Designing a nanobody against RNA polymerase subunit sigma-70

The target is RNA polymerase subunit sigma-70 from Bacillota, or possibly one domain of it. The site is a helical surface where hydrophobic side chains lie beside several acidic residues and a pair of arginines.

Target sequence: MRGDYEILTRLRDRDQAALETAIRRYSGYVAAVVKKTLGDDCARQDIEELTADAFVALWANAGKLRDDSDLKYWLAIVVRNASLRRRQKSVSTVPLEENLVFDRTPATQAEKRERIRQVREAVDGLEPVDREIFLRHYFWHQPVQQIAREMDKNSSAIKSRLARGREKLRKILLKEDCPI

Starting nanobody (VHH) sequence: EVQLLESGGGLVQPGGSLRLSCAASGFLSFLLGMSWVRQAPGKGPEWVSGISWLGRSTYYADSVQGRFTISRDNSKNTLYLQMNSLRAEDTAVYYCARHKRYGSVPPGSLGGIASRGQGTLVTVSS

In silico complex, binder last:
Amino acid sequence: MRGDYEILTRLRDRDQAALETAIRRYSGYVAAVVKKTLGDDCARQDIEELTADAFVALWANAGKLRDDSDLKYWLAIVVRNASLRRRQKSVSTVPLEENLVFDRTPATQAEKRERIRQVREAVDGLEPVDREIFLRHYFWHQPVQQIAREMDKNSSAIKSRLARGREKLRKILLKEDCPI
Amino acid sequence: EVQLLESGGGLVQPGGSLRLSCAASGFLSFLLGMSWVRQAPGKGPEWVSGISWLGRSTYYADSVQGRFTISRDNSKNTLYLQMNSLRAEDTAVYYCARHKRYGSVPPGSLGGIASRGQGTLVTVSS
């Protein structure tokens, strides 16, 4: 498109205003491609990150694009491929903390958020390997098999570390609940 | 490199209102999710609110939900925090902060913050 050539020329000249123009023109379309690719239950944060990353990629690659490039099509390919990769990683997970922030019903949700806050502080006190396993499992909602594959450990080792880590956290949280 | 400058702090009575601003500048600052963080005297930092890069998603700590409103104007590269129904416990230095990731803000997390400004003092006192 003619407007795409002007944007691309300015991007090659490192004109950041051209990127703002591309975002204004195409960010709605790119976000729609992300949502369609991830599916109906996708996290809003994933849409925001993948959309923004597509424009970072456009900025980084403007010098490699030809003068007749269709920027809308190029962005769609980039973001669809990135969304497919994200979808594979998140097939068995729930977004961390977002469900905990959105419900404002009084005591039950406030109690849940405080408990999660306390658990996060206690998790920070775990050894690095155990901390990572806990964060992946309880905050990123990864199933044990996925954690095992990604950390190059077997599922039994992950389960054992989670069990020991839970006991360690229980001791820490009881200490905090009994200041005297 | 992204530079952040907060303004709008001051002395206000309980129940009053104040609007904080943060001027963001530097490389691709408009692609960043942004947060407000505060630090009361003698206490650790506390995440207050966050907003995604286009302003479509906003998040709040329980302590400020319903009283504070985060917003941004990307044409001016400016982040805002409207603070209403102020309480003595809101007294703190308020910082605007950028996140390590483009686009989003992990709610409730200080760990995703890459940098912050110098801060602006808000004092809520009779």

All structures and binding effects described here are inferred by computation, not observed in experiments. Numbering runs sequentially along each chain, without an antibody scheme. Each variant is made from the incumbent, the best design so far, and compared with it.

What happens when the binder's Tyr102 goes to Gly in CDR3 and Trp53 to Phe in CDR2?

Result: The modelled interaction gets much weaker. Trp53 rests against target Ile23, Glu48, Thr51 and Ala52 and hydrogen-bonds to Glu48, while Tyr102 meets target Val56. Phe is smaller and lacks the indole NH, and Gly has no side chain. The variant cannot be placed reliably, and either loss could be responsible.

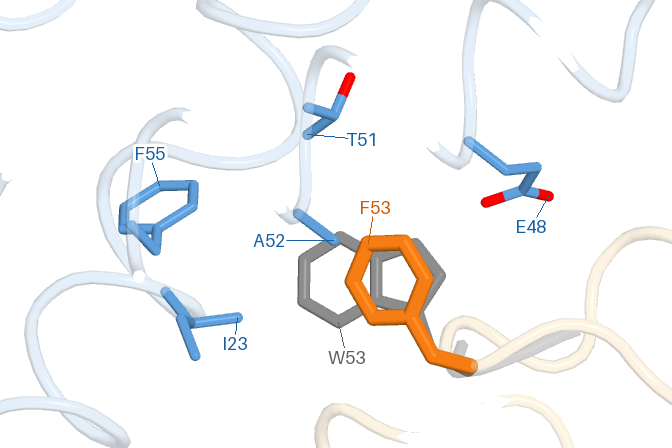
Trp53 to Phe, overlaid on the earlier pose, with the old side chain gray, the new one orange, and target Ile23, Glu48, Thr51, Ala52 and Phe55 blue. Here and below, any dashes link polar atoms that lie close in one sampled model; the text counts only contacts that most of the models share.

How does Leu28 to Tyr, in CDR1, fare on its own?

Result: The substitution is predicted to be neutral, and the incumbent stays. Leu28 touches target Gln16 and Trp59, with a backbone hydrogen bond to Gln16. Tyr keeps only the Trp59 contact, so its ring may compensate, or the Gln16 contacts may matter little.

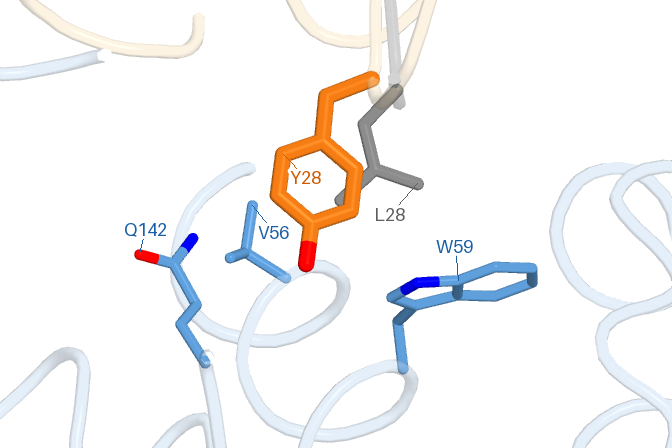
Leu28 to Tyr, overlaid on the new pose, with target Val56, Trp59 and Gln142.

What about Trp53 to Leu, with Pro106 to Met in CDR3?

Result: The pair is predicted to destabilize the complex and is dropped. Pro106 has no stable target contact, whereas Leu53 gives up a broad ring that can both pack and donate a hydrogen bond. That makes position 53 the likelier cause, though the variant's pose is too uncertain to check.

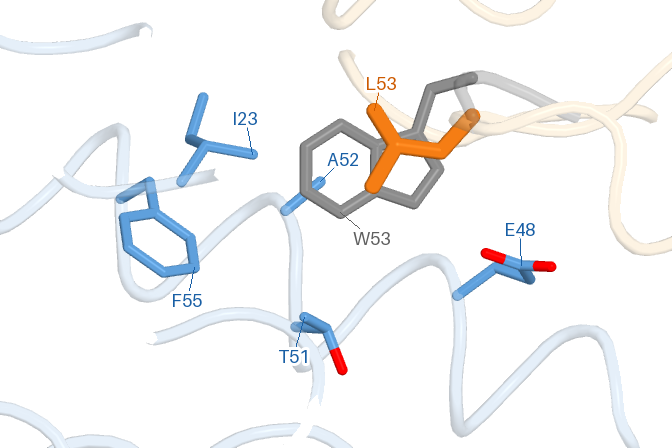
Trp53 to Leu, overlaid on the earlier pose, with target Ile23, Glu48, Thr51, Ala52 and Phe55.

And if Trp53 to Leu comes with Arg101 to Tyr in CDR3?

Result: This combination is predicted to be strongly deleterious. Beyond the loss of the indole, uncharged Tyr cannot reproduce the salt bridge from Arg101 to target Glu49. That may explain the steeper decline, but again no dependable pose emerges.

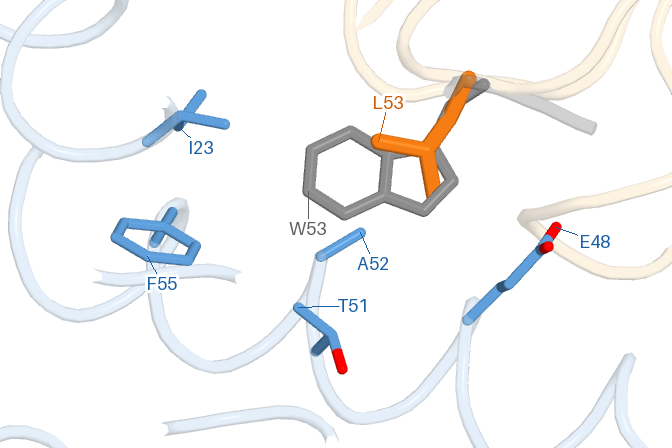
Trp53 to Leu among target Ile23, Glu48, Thr51, Ala52 and Phe55.

What follows from Phe30 to Leu in CDR1 and Gly111 to Asp in CDR3?

Result: The modelled interaction gets stronger, and this variant becomes the incumbent. Phe30 lies against target Leu19, Glu20 and Ile23, while Leu only grazes target Gln16 and Ile23. Binder Leu31 gains contact with target Val56, although Ser52 and Trp53 lose some contacts with target Glu48. Position 111 has no lasting contact either way. A smaller residue at 30 may let the loop settle differently, but neither substitution is tested alone.

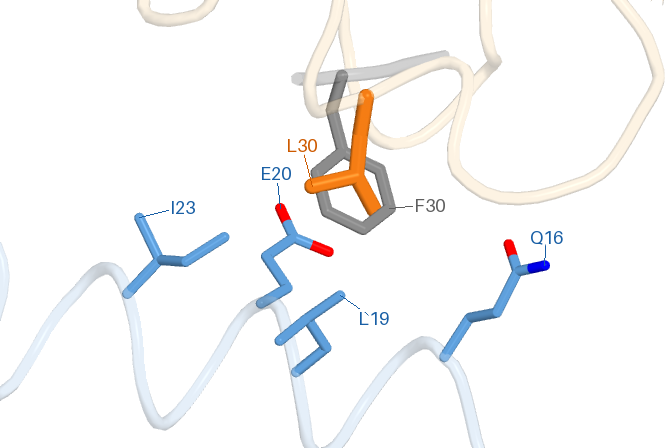
Phe30 to Leu beside target Gln16, Leu19, Glu20 and Ile23.

How does the site respond to Ser57 to Arg in CDR2 and Ser104 to Arg in CDR3?

Result: Together they are predicted to be deleterious, so both serines stay. Ser57 hydrogen-bonds to target Arg44 and Glu48; Arg57 loses those bonds and sets a positive charge against Arg44. Arg104 trades a hydrogen bond to target Glu49 for salt bridges to Asp46 and Glu49, but approaches target Arg86. Repulsion may outweigh the new attractions.

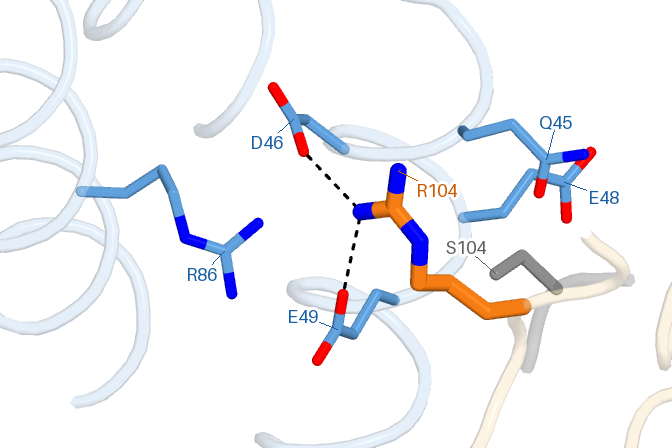
Ser104 to Arg with target Gln45, Asp46, Glu48, Glu49 and Arg86.

What do Leu28 to Ile and Gly103 to Tyr do together?

Result: They are predicted to destabilize the complex greatly. In the incumbent, Leu28 leans on target Trp59, and Gly103, in CDR3, skims target Glu48 and Ala52. A ring may not fit where glycine comes so close, although without a trustworthy pose the branching of Ile remains a suspect too.

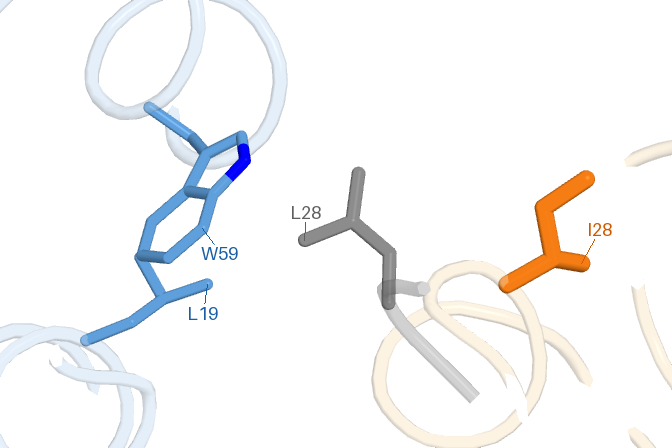
Leu28 to Ile, overlaid on the earlier pose, near target Leu19 and Trp59.

What is the effect of Leu32 to Ser in CDR1?

Result: The substitution is predicted to be beneficial and is carried forward. Neither residue holds a steady contact with the target. Nearby, Phe27 gains packing against target Leu19, and Leu30 against target Glu20 and Ile23, while Leu28 leaves target Trp59. The benefit seems indirect, perhaps a change in loop shape.

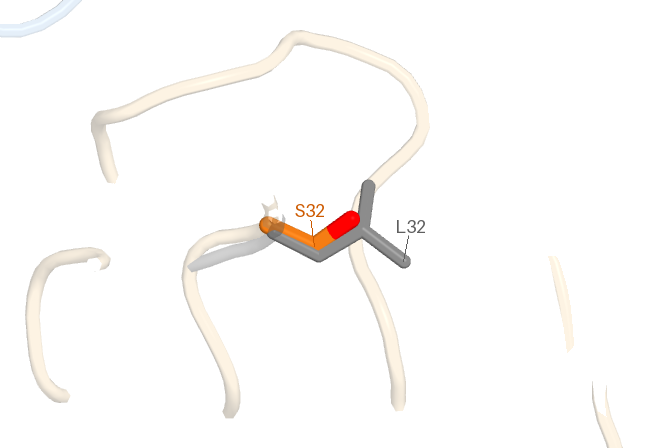
Leu32 to Ser, with no target residue near enough to draw.

How do Val105 to His and Pro106 to Leu, both in CDR3, compare with this incumbent?

Result: The modelled interaction gets far weaker. Both original residues brush target Gln45; His packs against it, and Leu loses touch. Trp53 gains a hydrogen bond to the backbone of target Glu48, but Ser52 loses its bond to that residue, and Leu30 parts from target Leu19 and Ile23. These distant losses may outweigh the gains.

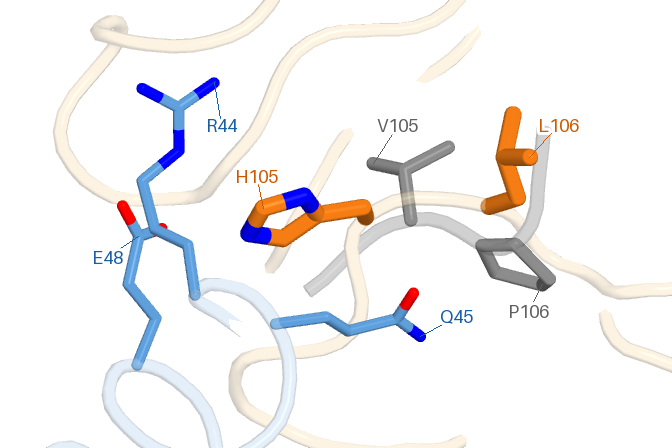
Val105 to His and Pro106 to Leu with target Arg44, Gln45 and Glu48.

What if the only substitution is Ser104 to Trp?

Result: It is predicted to be highly deleterious. Both side chains sit against target Gln45 and Glu49, but Trp lacks serine's hydrogen bond to Glu49, and binder Phe27 loses target Leu19. A small hydroxyl group appears to suit this polar spot better than a bulky ring.

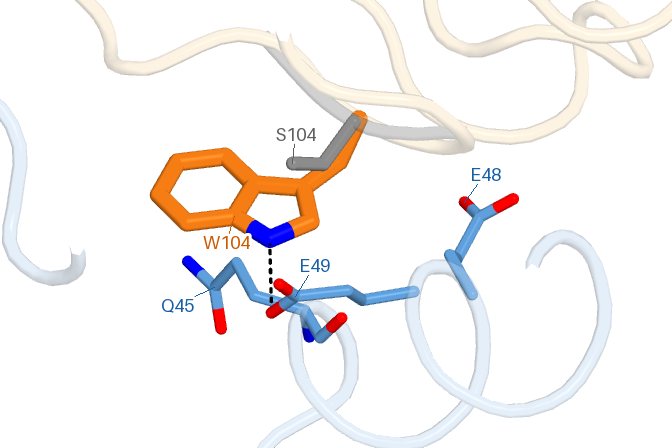
Ser104 to Trp, overlaid on the new pose, with target Gln45, Glu48 and Glu49.

Where do Gly26 to Thr, in CDR1, and Val105 to Asn lead?

Result: A large destabilization of the complex is predicted. Before and after, position 26 only brushes target Gln16, and position 105 target Gln45, so the local contacts do not explain it. Elsewhere, Ser52 and Ser57 lose their hydrogen bonds to target Glu48, and Leu30 slips off target Ile23.

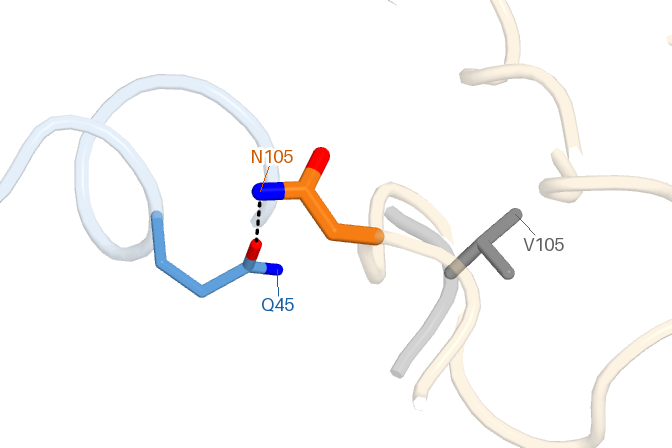
Val105 to Asn, overlaid on the new pose, beside target Gln45.

How does Ser104 to Arg behave alongside Leu30 to Ile?

Result: The modelled interaction gets much weaker. Ile30 keeps target Glu20 and Ile23 but loses Leu19. Arg104 forms a salt bridge with target Glu49, gives up Gln45 and again nears Arg86, while other contacts shift in both directions. The recurring like-charge approach is a plausible cause, though Ile30 may contribute.

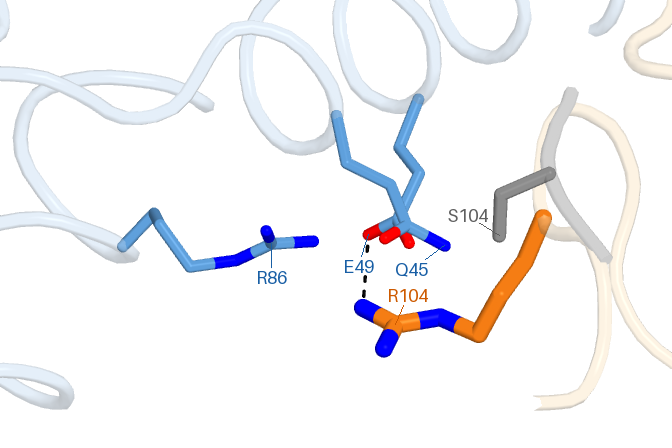
Ser104 to Arg, overlaid on the new pose, with target Gln45, Glu49 and Arg86.

What comes of Ser29 to Phe, in CDR1, with Pro106 to Ala?

Result: The pair is predicted to stabilize the complex, giving a new incumbent. Position 29 has no consistent target contact, and position 106 still just grazes target Gln45. However, Arg101 adds a salt bridge to target Asp53, and Leu28 regains target Trp59. Phe27 loses target Leu19 and Trp59, and Leu30 loses target Glu20. The gain looks indirect and cannot be assigned to either substitution.

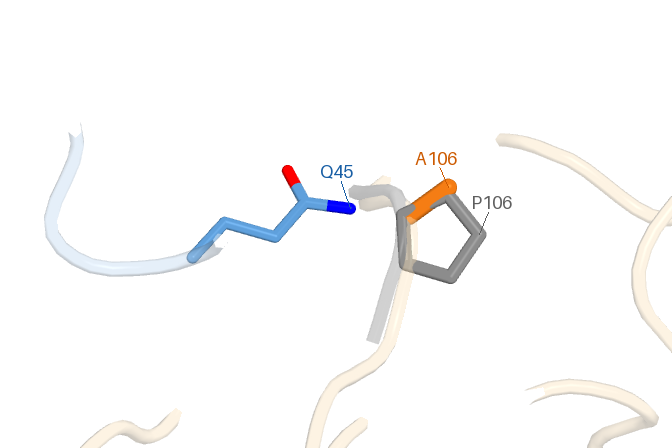
Pro106 to Ala beside target Gln45.

What happens with Arg56 to Asn, in CDR2, and Tyr102 to Ile?

Result: The variant is predicted to be strongly deleterious. Position 56 exchanges a faint contact with target Arg44 for one with Glu48. Ile102 keeps target Val56 and adds Ala52, yet binder Ser52 loses its hydrogen bond to target Glu48. That bond, or the missing aromatic ring, may matter more than the added packing.

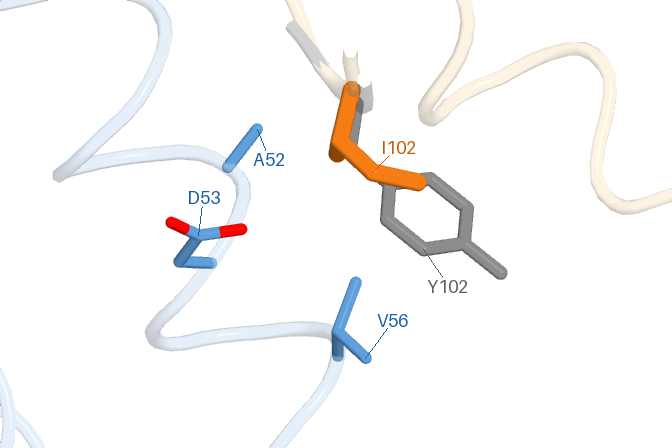
Tyr102 to Ile with target Ala52, Asp53 and Val56.

How do Ser104 to Leu and Val105 to Lys fare?

Result: The modelled interaction gets far weaker, and the incumbent stands. Leu104 makes only glancing contact with target Gln45 and Glu49 and cannot supply serine's hydrogen bond. Lys105 reaches target Glu49 and Leu30 regains target Glu20, but Ser57 loses its bond to target Arg44. This fits a preference for Ser104, without clearing Lys105.

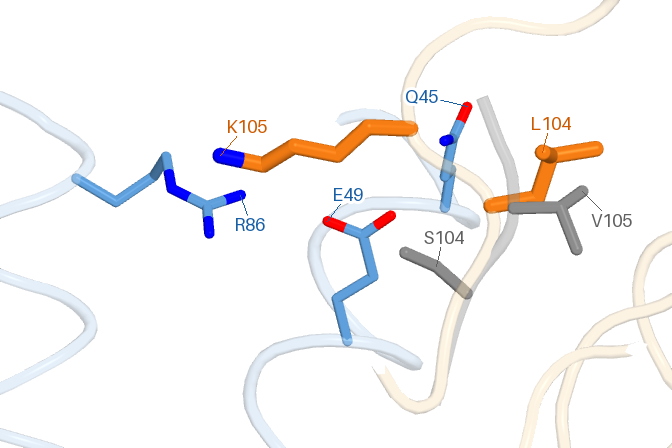
Ser104 to Leu and Val105 to Lys, overlaid on the new pose, with target Gln45, Glu49 and Arg86.

The best design overall carries Ser29 to Phe, Phe30 to Leu, Leu32 to Ser, Pro106 to Ala and Gly111 to Asp. Its modelled interaction is much stronger than the starting design's, and its interface is predicted with confidence.

Final sequence: EVQLLESGGGLVQPGGSLRLSCAASGFLFLLSGMSWVRQAPGKGPEWVSGISWLGRSTYYADSVQGRFTISRDNSKNTLYLQMNSLRAEDTAVYYCARHKRYGSVAPGSLDGIASRGQGTLVTVSS

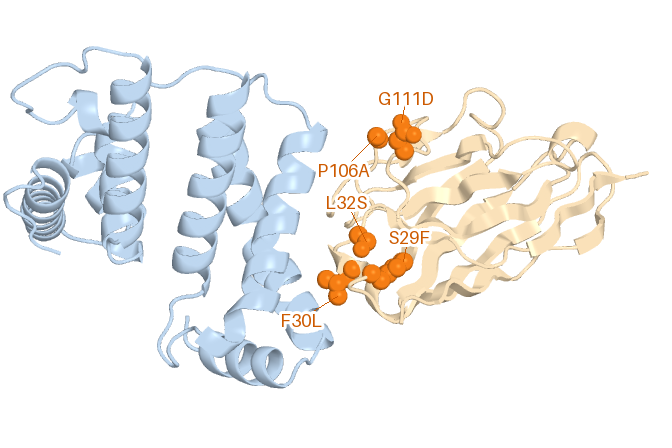
The final complex, with the target pale blue, the binder pale orange and side chains that differ from the start as orange spheres.

For this target, the predictions favor a binder that pairs hydrophobic packing with compact polar contacts. Binder Leu28, Leu30 and Leu31 cover target Leu19, Ile23, Phe55, Val56 and Trp59, with Tyr tolerated at 28. The large indole of Trp53 spans target Ile23, Thr51, Ala52 and Phe55, and Tyr102 meets target Val56. Small hydroxyl groups serve the charged region: Ser52 and Ser57 bond to target Glu48, Ser57 also to target Arg44, and Ser104 to target Glu49. Arg101 supplies positive charge for target Glu49 and Asp53.

The predictions disfavor shrinking Trp53, enlarging Ser104 and, less certainly, enlarging Gly103, replacing Val105 or adding positive charge near target Arg44 and Arg86. They favor keeping the central contact residues while adjusting the loops around them, as Ser32 shows most clearly.